The nanobody in this study covers a row of beta strands on a leucine-rich repeat domain-containing protein from Sodalis. Charged and greasy side chains mingle on this surface, and the binder's CDR3 loop runs along one strand to reach a lysine-bearing helix. All structures and binding effects here are computed predictions, not experimental results.

Target: MSNDFVTSLPTSLKRLDLSSNYLTSLPQNISALPAGLEKLVLMNNKLTDIPETLFTLPASCEIYTVGNPIPAERKQQIKARINAPDYQGPR

Starting nanobody: QVQLQESGGGLVQAGGSLRLSCATSTHISSIKFMAWFRQAPGKEREFVAVLFWSDGDTDYANSVKNRFTISRDNAKNTVYLQMNSLKPEDTAVYYCAAIKSRRFLIDYDDFDNWGQGTQVTVSS

Computed backbone of the complex, before any changes:
């Protein structure tokens, strides 16, 4: 998935479902997703990590990354990040 | 806490169907995700299906796509799993699970409300 894909999305888009697409990574500009986005579904891909820019999405956005081969240590780091008192993204 | 109770499990021959039910507490309006998982003896618990409560959207594990359907009845505070074309490899304890307050679901162990499970046995 390219940076051009993210910037080509309609600004009114509420839901982006990319489940089961064999994605191995997300683009660094994932924070450029439409500001009104309410749901991002990335389940059942081949992601081994998520980019730090995902944490800058609006707090109201639902994000679903289950079913990806993210290492257990990295999953714990992500959970610690989203539970930190200063975190402003989706929990 | 959401209290979850599964029912509808049983013994069925290969090719048959079952419908599982998961009754929830009366306060399901704050639920974000409901899902079905299963665990066969000696295996890790695995994802089966998820329902996004806000809009009713669904997703499935590849092994059950086109055979299983997750659905809901808001008036009865109940989630269903319709299981068709059952195979011996579908034999497992099936659990329903829920998340109330999270918007970012990273892993299946993020579900914090679990039922006790219902046994499904598919004979050849």
């Amino acid at each position: 998935m390219s940076n051009d894909f993210v910037t080509s999305l309609p600004t009114s888009l509420k839901r982006l479902d990319l489940s089961s697409n064999y994605l191995t990574s997300l683009p660094q500009n994932i924070s450029a997703l439409p500001a009104g986005l309410e749901k991002l579904v990335l389940m059942n891909n081949k992601l081994t990590d998520i980019p730090e820019t995902l944490f800058t999405l609006p707090a109201s956005c639902e994000i679903y990354t289950v079913g990806n081969p993210i290492p257990a240590e990295r999953k714990q780091q992500i959970k610690a990040r989203i539970n930190a008192p200063d975190y402003q993204g989706p929990r | 806490q959401v209290q979850l109770q599964e029912s509808g499990g049983g013994l069925v021959q290969a090719g048959g169907s079952l419908r599982l039910s998961c009754a929830t507490s009366t306060h399901i309006s704050s639920i974000k995700f409901m899902a079905w998982f299963r665990q066969a003896p000696g295996k890790e618990r695995e994802f089966v299906a998820v329902l996004f409560w806000s809009d009713g959207d669904t997703d499935y594990a590849n092994s059950v796509k086109n055979r299983f359907t997750i659905s809901r009845d808001n008036a009865k505070n109940t989630v269903y799993l319709q299981m068709n074309s059952l195979k011996p490899e579908d034999t497992a304890v099936y659990y329903c699970a829920a998340i109330k307050s999270r918007r970012f679901l990273i892993d299946y162990d993020d579900f914090d409300n679990w039922g006790q499970g219902t046994q499904v046995t598919v004979s050849s």

Numbering runs sequentially along each chain, not by an antibody scheme. Each step makes swaps in the current lead, the best binder so far, and is judged against it.

## Step 1: Arg102 and Phe104

Arginine 102 goes to glutamate and phenylalanine 104 to tyrosine. Both touch the target's Arg91, and Phe104 also nestles among its Ile50, Leu54, Phe55, Ile63 and Ile82. The pair is predicted to destabilize the complex and is dropped. The binder shifts, Glu102 has no lasting contact, and Tyr104 keeps only Arg91. The greasy pocket may resist a hydroxyl.

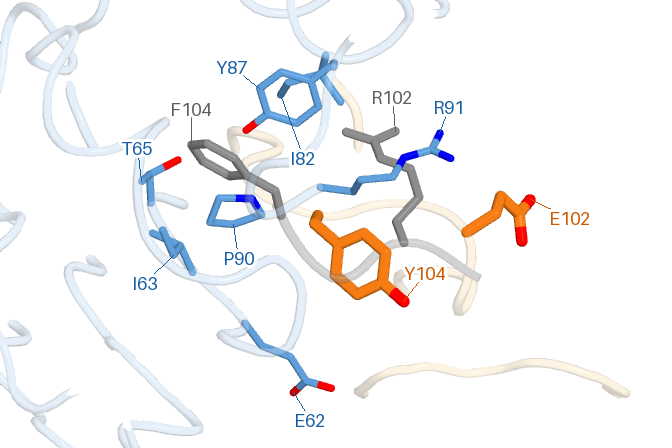
Arginine 102 to glutamate and phenylalanine 104 to tyrosine (old gray, new orange), with target Ile63, Ile82 and Arg91 in blue. Dashes in these pictures mark polar contacts in a single prediction; only those that persist from model to model count as bonds in the text.

## Step 2: Asp107

Aspartate 107, salt-bridged to target Lys75, changes to valine. This is predicted to destabilize the complex, so aspartate stays. Valine still touches the lysine, but the binder moves, probably because the charge pair helped anchor CDR3.

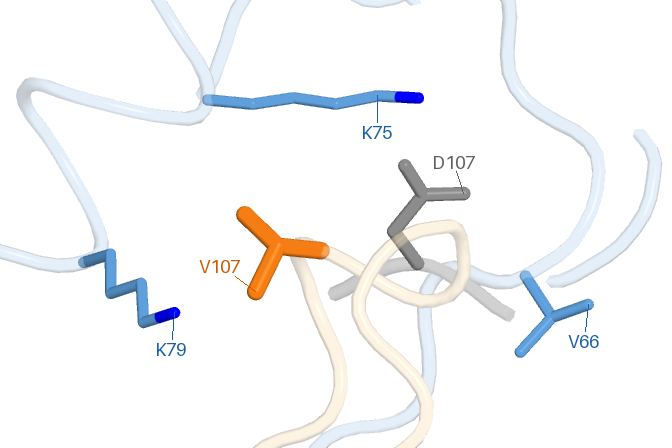
Aspartate 107 to valine, with target Lys75 and Lys79.

## Step 3: Asp57 and Phe111

Aspartate 57, paired with target Arg15 but near target Asp17, goes to proline, and phenylalanine 111, without a steady contact, to tyrosine. Predicted stability hardly moves, and neither is kept. Proline gives up both a salt bridge and a repulsion, which may cancel out. Tyr111 stays unengaged.

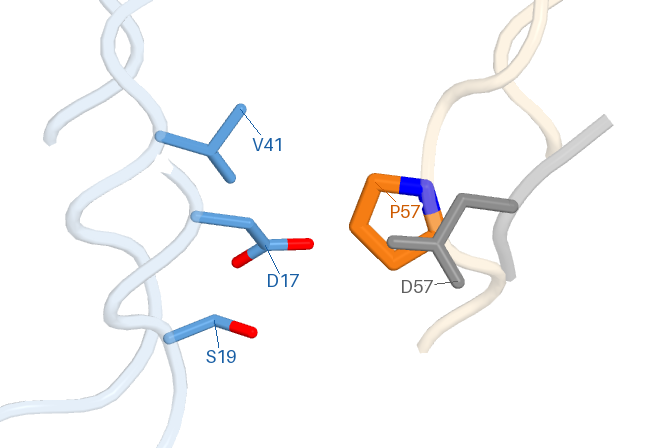
Aspartate 57 to proline, with the old binder overlaid on the new pose, beside target Asp17, Ser19 and Val41.

## Step 4: Phe52 and Ile106

Phenylalanine 52, resting on target Lys39 and Tyr64, changes to tryptophan. Isoleucine 106, against the target helix's Lys75, Ile78 and Lys79, changes to valine. Together they are predicted to stabilize the complex, giving a new lead. Trp52 adds target Val41 and hydrogen bonds to target Glu62 and Tyr64, while Val106 retains only Lys79. The broader ring is a plausible cause, though untested alone.

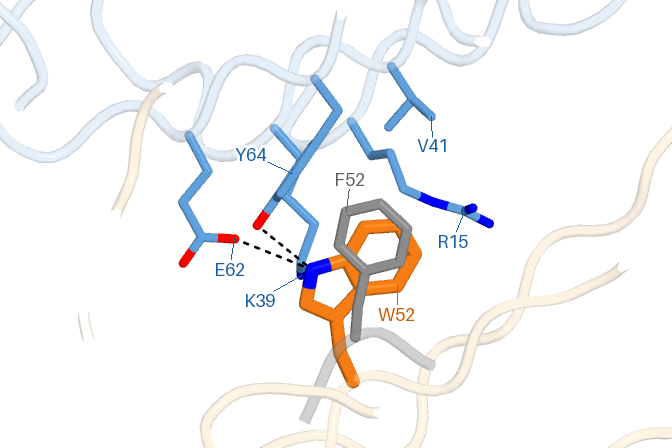
Phenylalanine 52 to tryptophan, with target Lys39, Val41, Glu62 and Tyr64.

## Step 5: Asp59 and Leu105

Aspartate 59, beside target Asp17, goes to leucine. Leucine 105, which lies on target Tyr64 and pairs its backbone with target Ile63 and Thr65, goes to aspartate. The swaps are predicted to destabilize the complex severely and are discarded. Leu59 touches target Asp17 and Val41, while Asp105 loses the Ile63 bond. Burying a charge along this strand is probably costly.

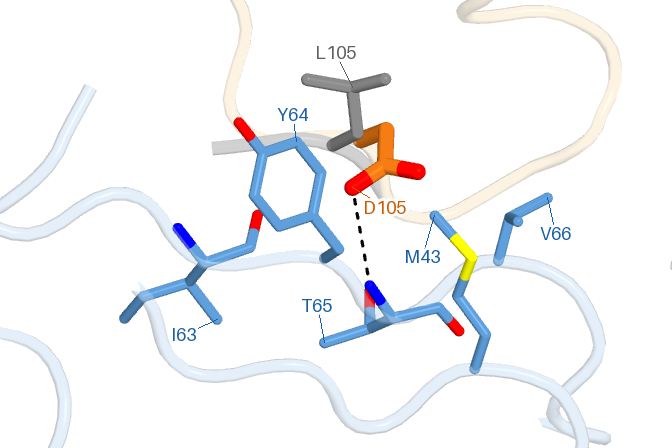
Leucine 105 to aspartate, with target Ile63, Tyr64 and Thr65.

## Step 6: Phe33 and Leu105

Two residues touching target Tyr64 change: phenylalanine 33 to leucine in CDR1, and leucine 105 to valine. The combination is predicted to stabilize the complex and becomes the current lead. Both still meet Tyr64, and Val105 adds target Val66. Valine's preference for strands may help, but either swap could be responsible.

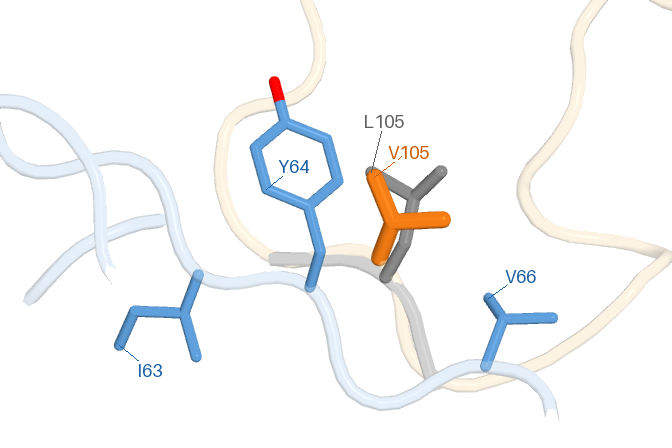
Leucine 105 to valine, with target Ile63, Tyr64 and Val66.

## Step 7: Arg102 and Val105

Arginine 102, grazing target Arg91, goes to glycine, and valine 105, on target Tyr64 and Val66, to isoleucine. The complex is predicted to be about as stable, so the lead stands. Both positions keep their contacts, suggesting that the arginine is dispensable and that isoleucine can stand in for valine.

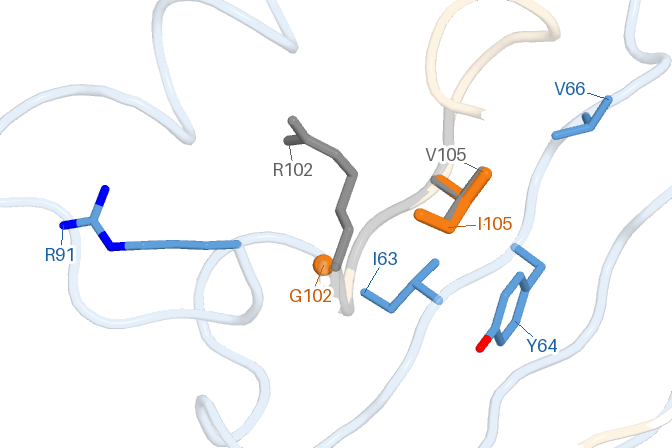
Arginine 102 to glycine and valine 105 to isoleucine, with target Tyr64, Val66 and Arg91.

## Step 8: Asp59 and Tyr108

Aspartate 59, near target Asp17 and hydrogen-bonded to target Ser19, changes to lysine, and tyrosine 108, on target Val66, to arginine. No real change is predicted, and neither is adopted. Lys59 forms a salt bridge with Asp17, while Arg108 lets go of the target, perhaps offsetting that gain.

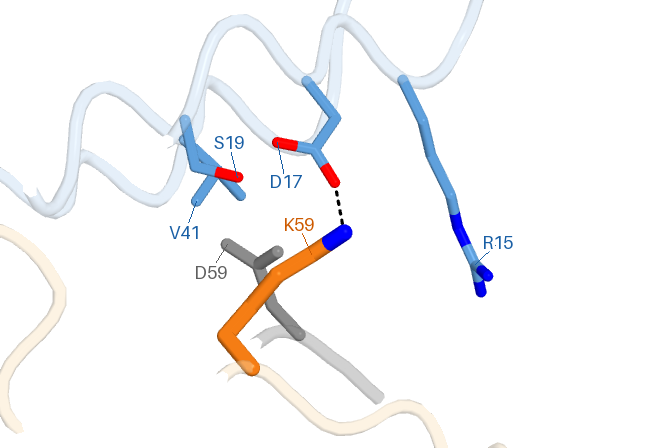
Aspartate 59 to lysine, with target Arg15, Asp17 and Ser19.

## Step 9: Asp109

Aspartate 109, salt-bridged to target Lys79, goes to glycine. Predicted stability stays level, and the lead is unchanged. The bridge disappears, but binder Asp110 pairs with the same lysine and may suffice.

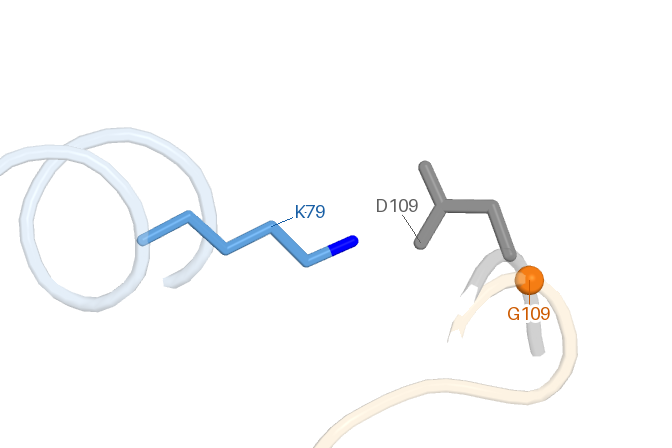
Aspartate 109 to glycine, with target Lys79.

## Step 10: Trp52 and Asp59

Tryptophan 52, covering target Lys39, Val41 and Tyr64, changes to tyrosine, and aspartate 59, by target Asp17 and Ser19, to threonine. The prediction is roughly a tie, so neither carries forward. Tyr52 loses Val41 and the hydrogen bond to Tyr64, while Thr59 hydrogen-bonds to Asp17. Another aromatic ring seems serviceable, though threonine could be masking a cost.

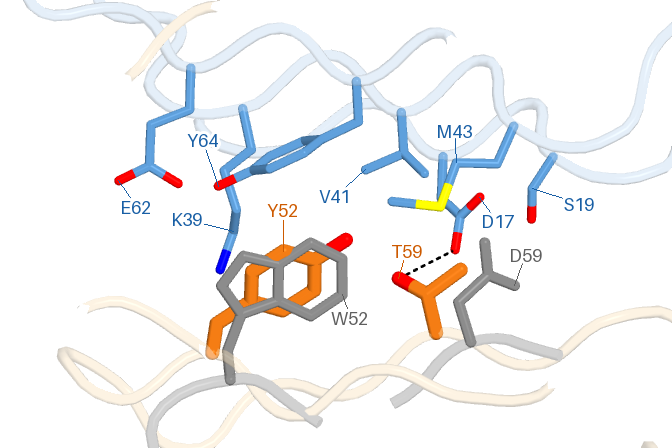
Tryptophan 52 to tyrosine and aspartate 59 to threonine, with target Asp17, Lys39 and Tyr64.

## Step 11: Trp53

Tryptophan 53, a CDR2 residue with no lasting target contact, goes to isoleucine. The swap is predicted to stabilize the complex and joins the lead. Isoleucine is equally unengaged, so its contacts offer no explanation. The effect may be indirect, as binder Phe104 gains a backbone hydrogen bond with target Arg91.

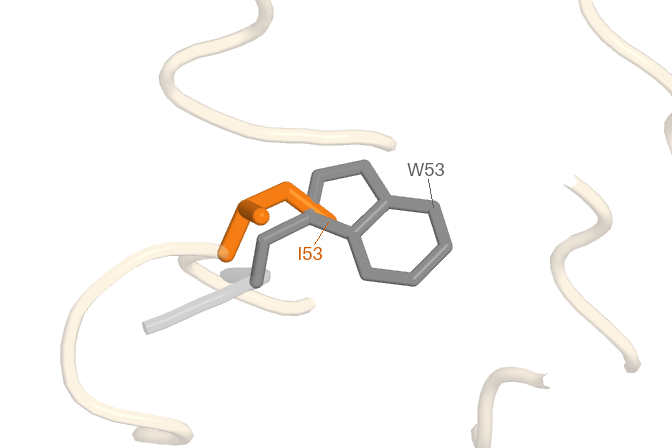
Tryptophan 53 to isoleucine, with no target residue near enough to show.

## Step 12: Asp59 and Phe111

Aspartate 59, against the like-charged target Asp17, changes to isoleucine, and phenylalanine 111, brushing target Val66, to valine. These swaps are predicted to stabilize the complex, and both are kept. Ile59 lies across target Arg15, Asp17 and Val41, while Val111 has no steady partner. Nonpolar packing may help, since earlier pairs that removed this repulsion brought no gain, but Val111 could also contribute.

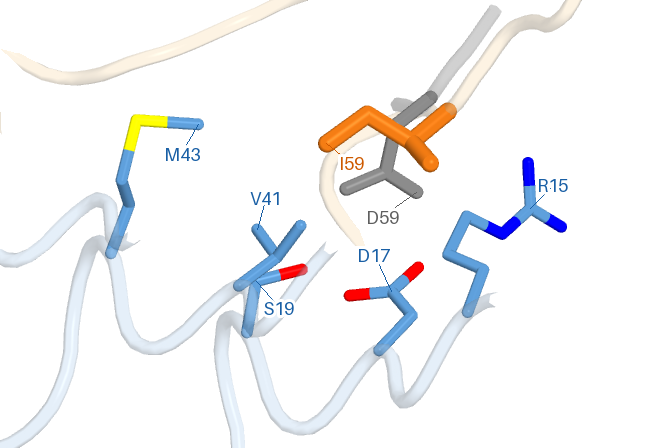
Aspartate 59 to isoleucine, with target Arg15, Asp17 and Val41.

## Step 13: Thr58

Threonine 58, whose backbone hydrogen-bonds to target Arg15, goes to lysine. This is predicted to make little difference, and threonine remains. Lys58 only skims the arginine, so the lost bond seems minor.

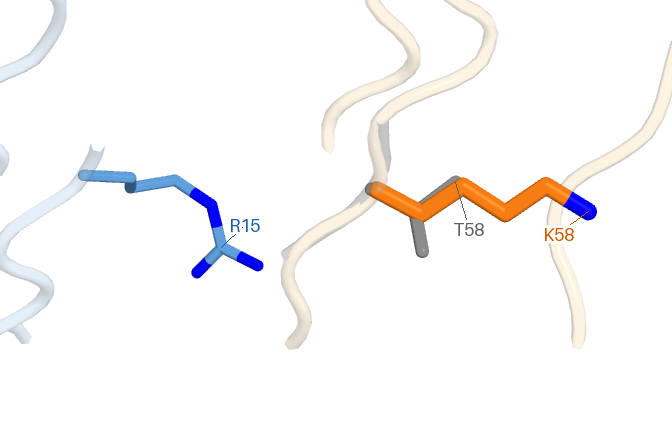
Threonine 58 to lysine, with target Arg15.

## Step 14: Leu33 and Ile59

Leucine 33, on target Tyr64, changes to methionine, and isoleucine 59, on target Arg15, Asp17 and Val41, to glutamate. Predicted to destabilize the complex, the pair is set aside. Met33 keeps Tyr64. Glu59 bridges to Arg15 but loses Val41 and puts negative charge back beside Asp17, the likelier source of trouble.

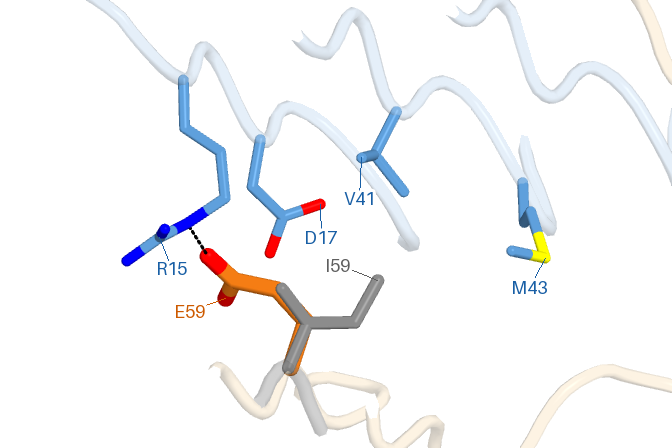
Isoleucine 59 to glutamate, with target Arg15, Asp17 and Val41.

## Step 15: Leu33 and Asp107

Leucine 33, against target Tyr64, goes to arginine, and aspartate 107, paired with target Lys75, to asparagine. The swaps are predicted to destabilize the complex greatly, and neither survives. Arg33 gains a salt bridge to target Glu62 and a hydrogen bond to Tyr64, which loses its bond to binder Trp52. Asn107 trades its salt bridge for a hydrogen bond. Crowding around Tyr64 and the missing charge may both hurt.

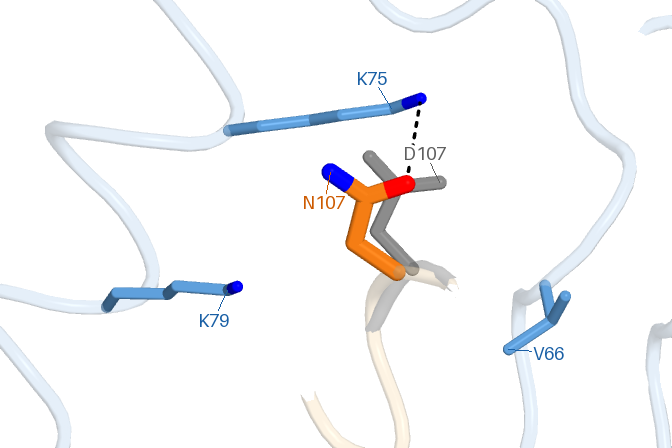
Aspartate 107 to asparagine, with target Lys75 and Lys79.

## Step 16: Val105 and Asp110

Valine 105, on target Tyr64 and Val66, changes to serine, and aspartate 110, bridged to target Lys79, to glutamate. A large destabilization is predicted, so the lead holds. Ser105 preserves the backbone pairing but loses the packing, and Glu110 touches the lysine without a salt bridge. Backbone bonds alone seem insufficient at 105, although the lost bridge may matter too.

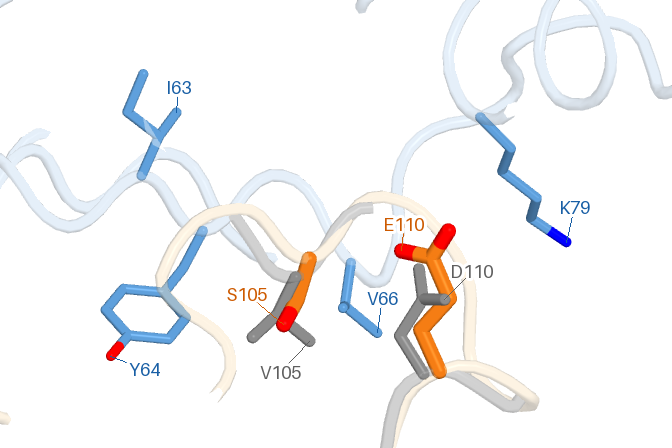
Valine 105 to serine and aspartate 110 to glutamate, with target Tyr64, Val66 and Lys79.

## Step 17: Trp52

Tryptophan 52, lying on target Lys39 and Tyr64 and hydrogen-bonded to target Glu62 and Tyr64, goes to threonine. This single swap is predicted to destabilize the complex sharply and is rejected. Thr52 offers only a hydrogen bond to Lys39, which loses its salt bridge with binder Asp55. Threonine is probably too small to cover this patch.

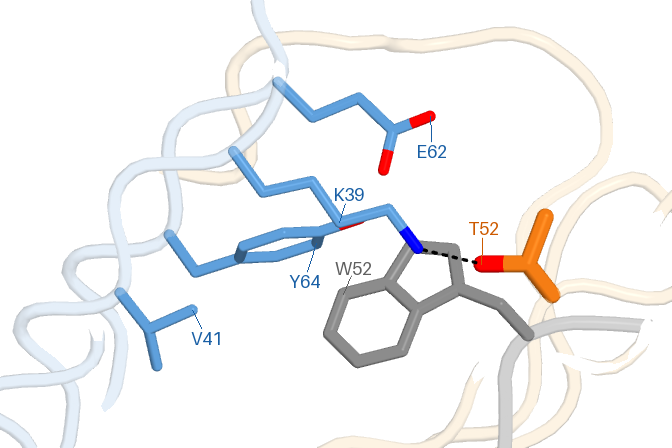
Tryptophan 52 to threonine, with target Lys39, Glu62 and Tyr64.

## What the target wants

The best design carries Leu33, Trp52, Ile53, Ile59, Val105, Val106 and Val111, and is predicted to form a far more stable complex than the starting nanobody.

Final nanobody: QVQLQESGGGLVQAGGSLRLSCATSTHISSIKLMAWFRQAPGKEREFVAVLWISDGDTIYANSVKNRFTISRDNAKNTVYLQMNSLKPEDTAVYYCAAIKSRRFVVDYDDVDNWGQGTQVTVSS

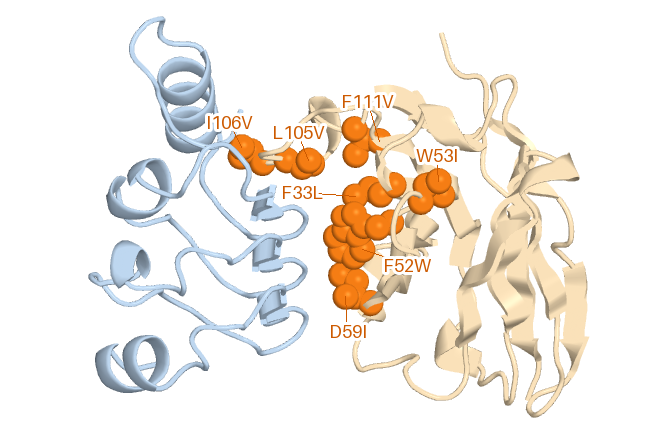
The final complex, with the target pale blue, the binder pale orange and side chains that differ from the start as orange spheres.

Across the target's strands, the predictions favor a large aromatic at binder position 52, with nonpolar leucine at 33 and isoleucine at 59. They also prefer isoleucine to tryptophan at 53, outside the direct interface.

In CDR3, they favor phenylalanine at 104 for the greasy pocket, and valine or isoleucine at 105, where the backbone pairs with the target's strand. Aspartate is preferred at 107, opposite target Lys75, whereas the binder's charges at 102 and 109 look optional.

The clearest things to avoid are shrinking binder residue 52 and removing the charge at 107. Paired swaps also argue, less directly, against tyrosine at 104, a small polar or acidic residue at 105, an acid at 59 and arginine at 33.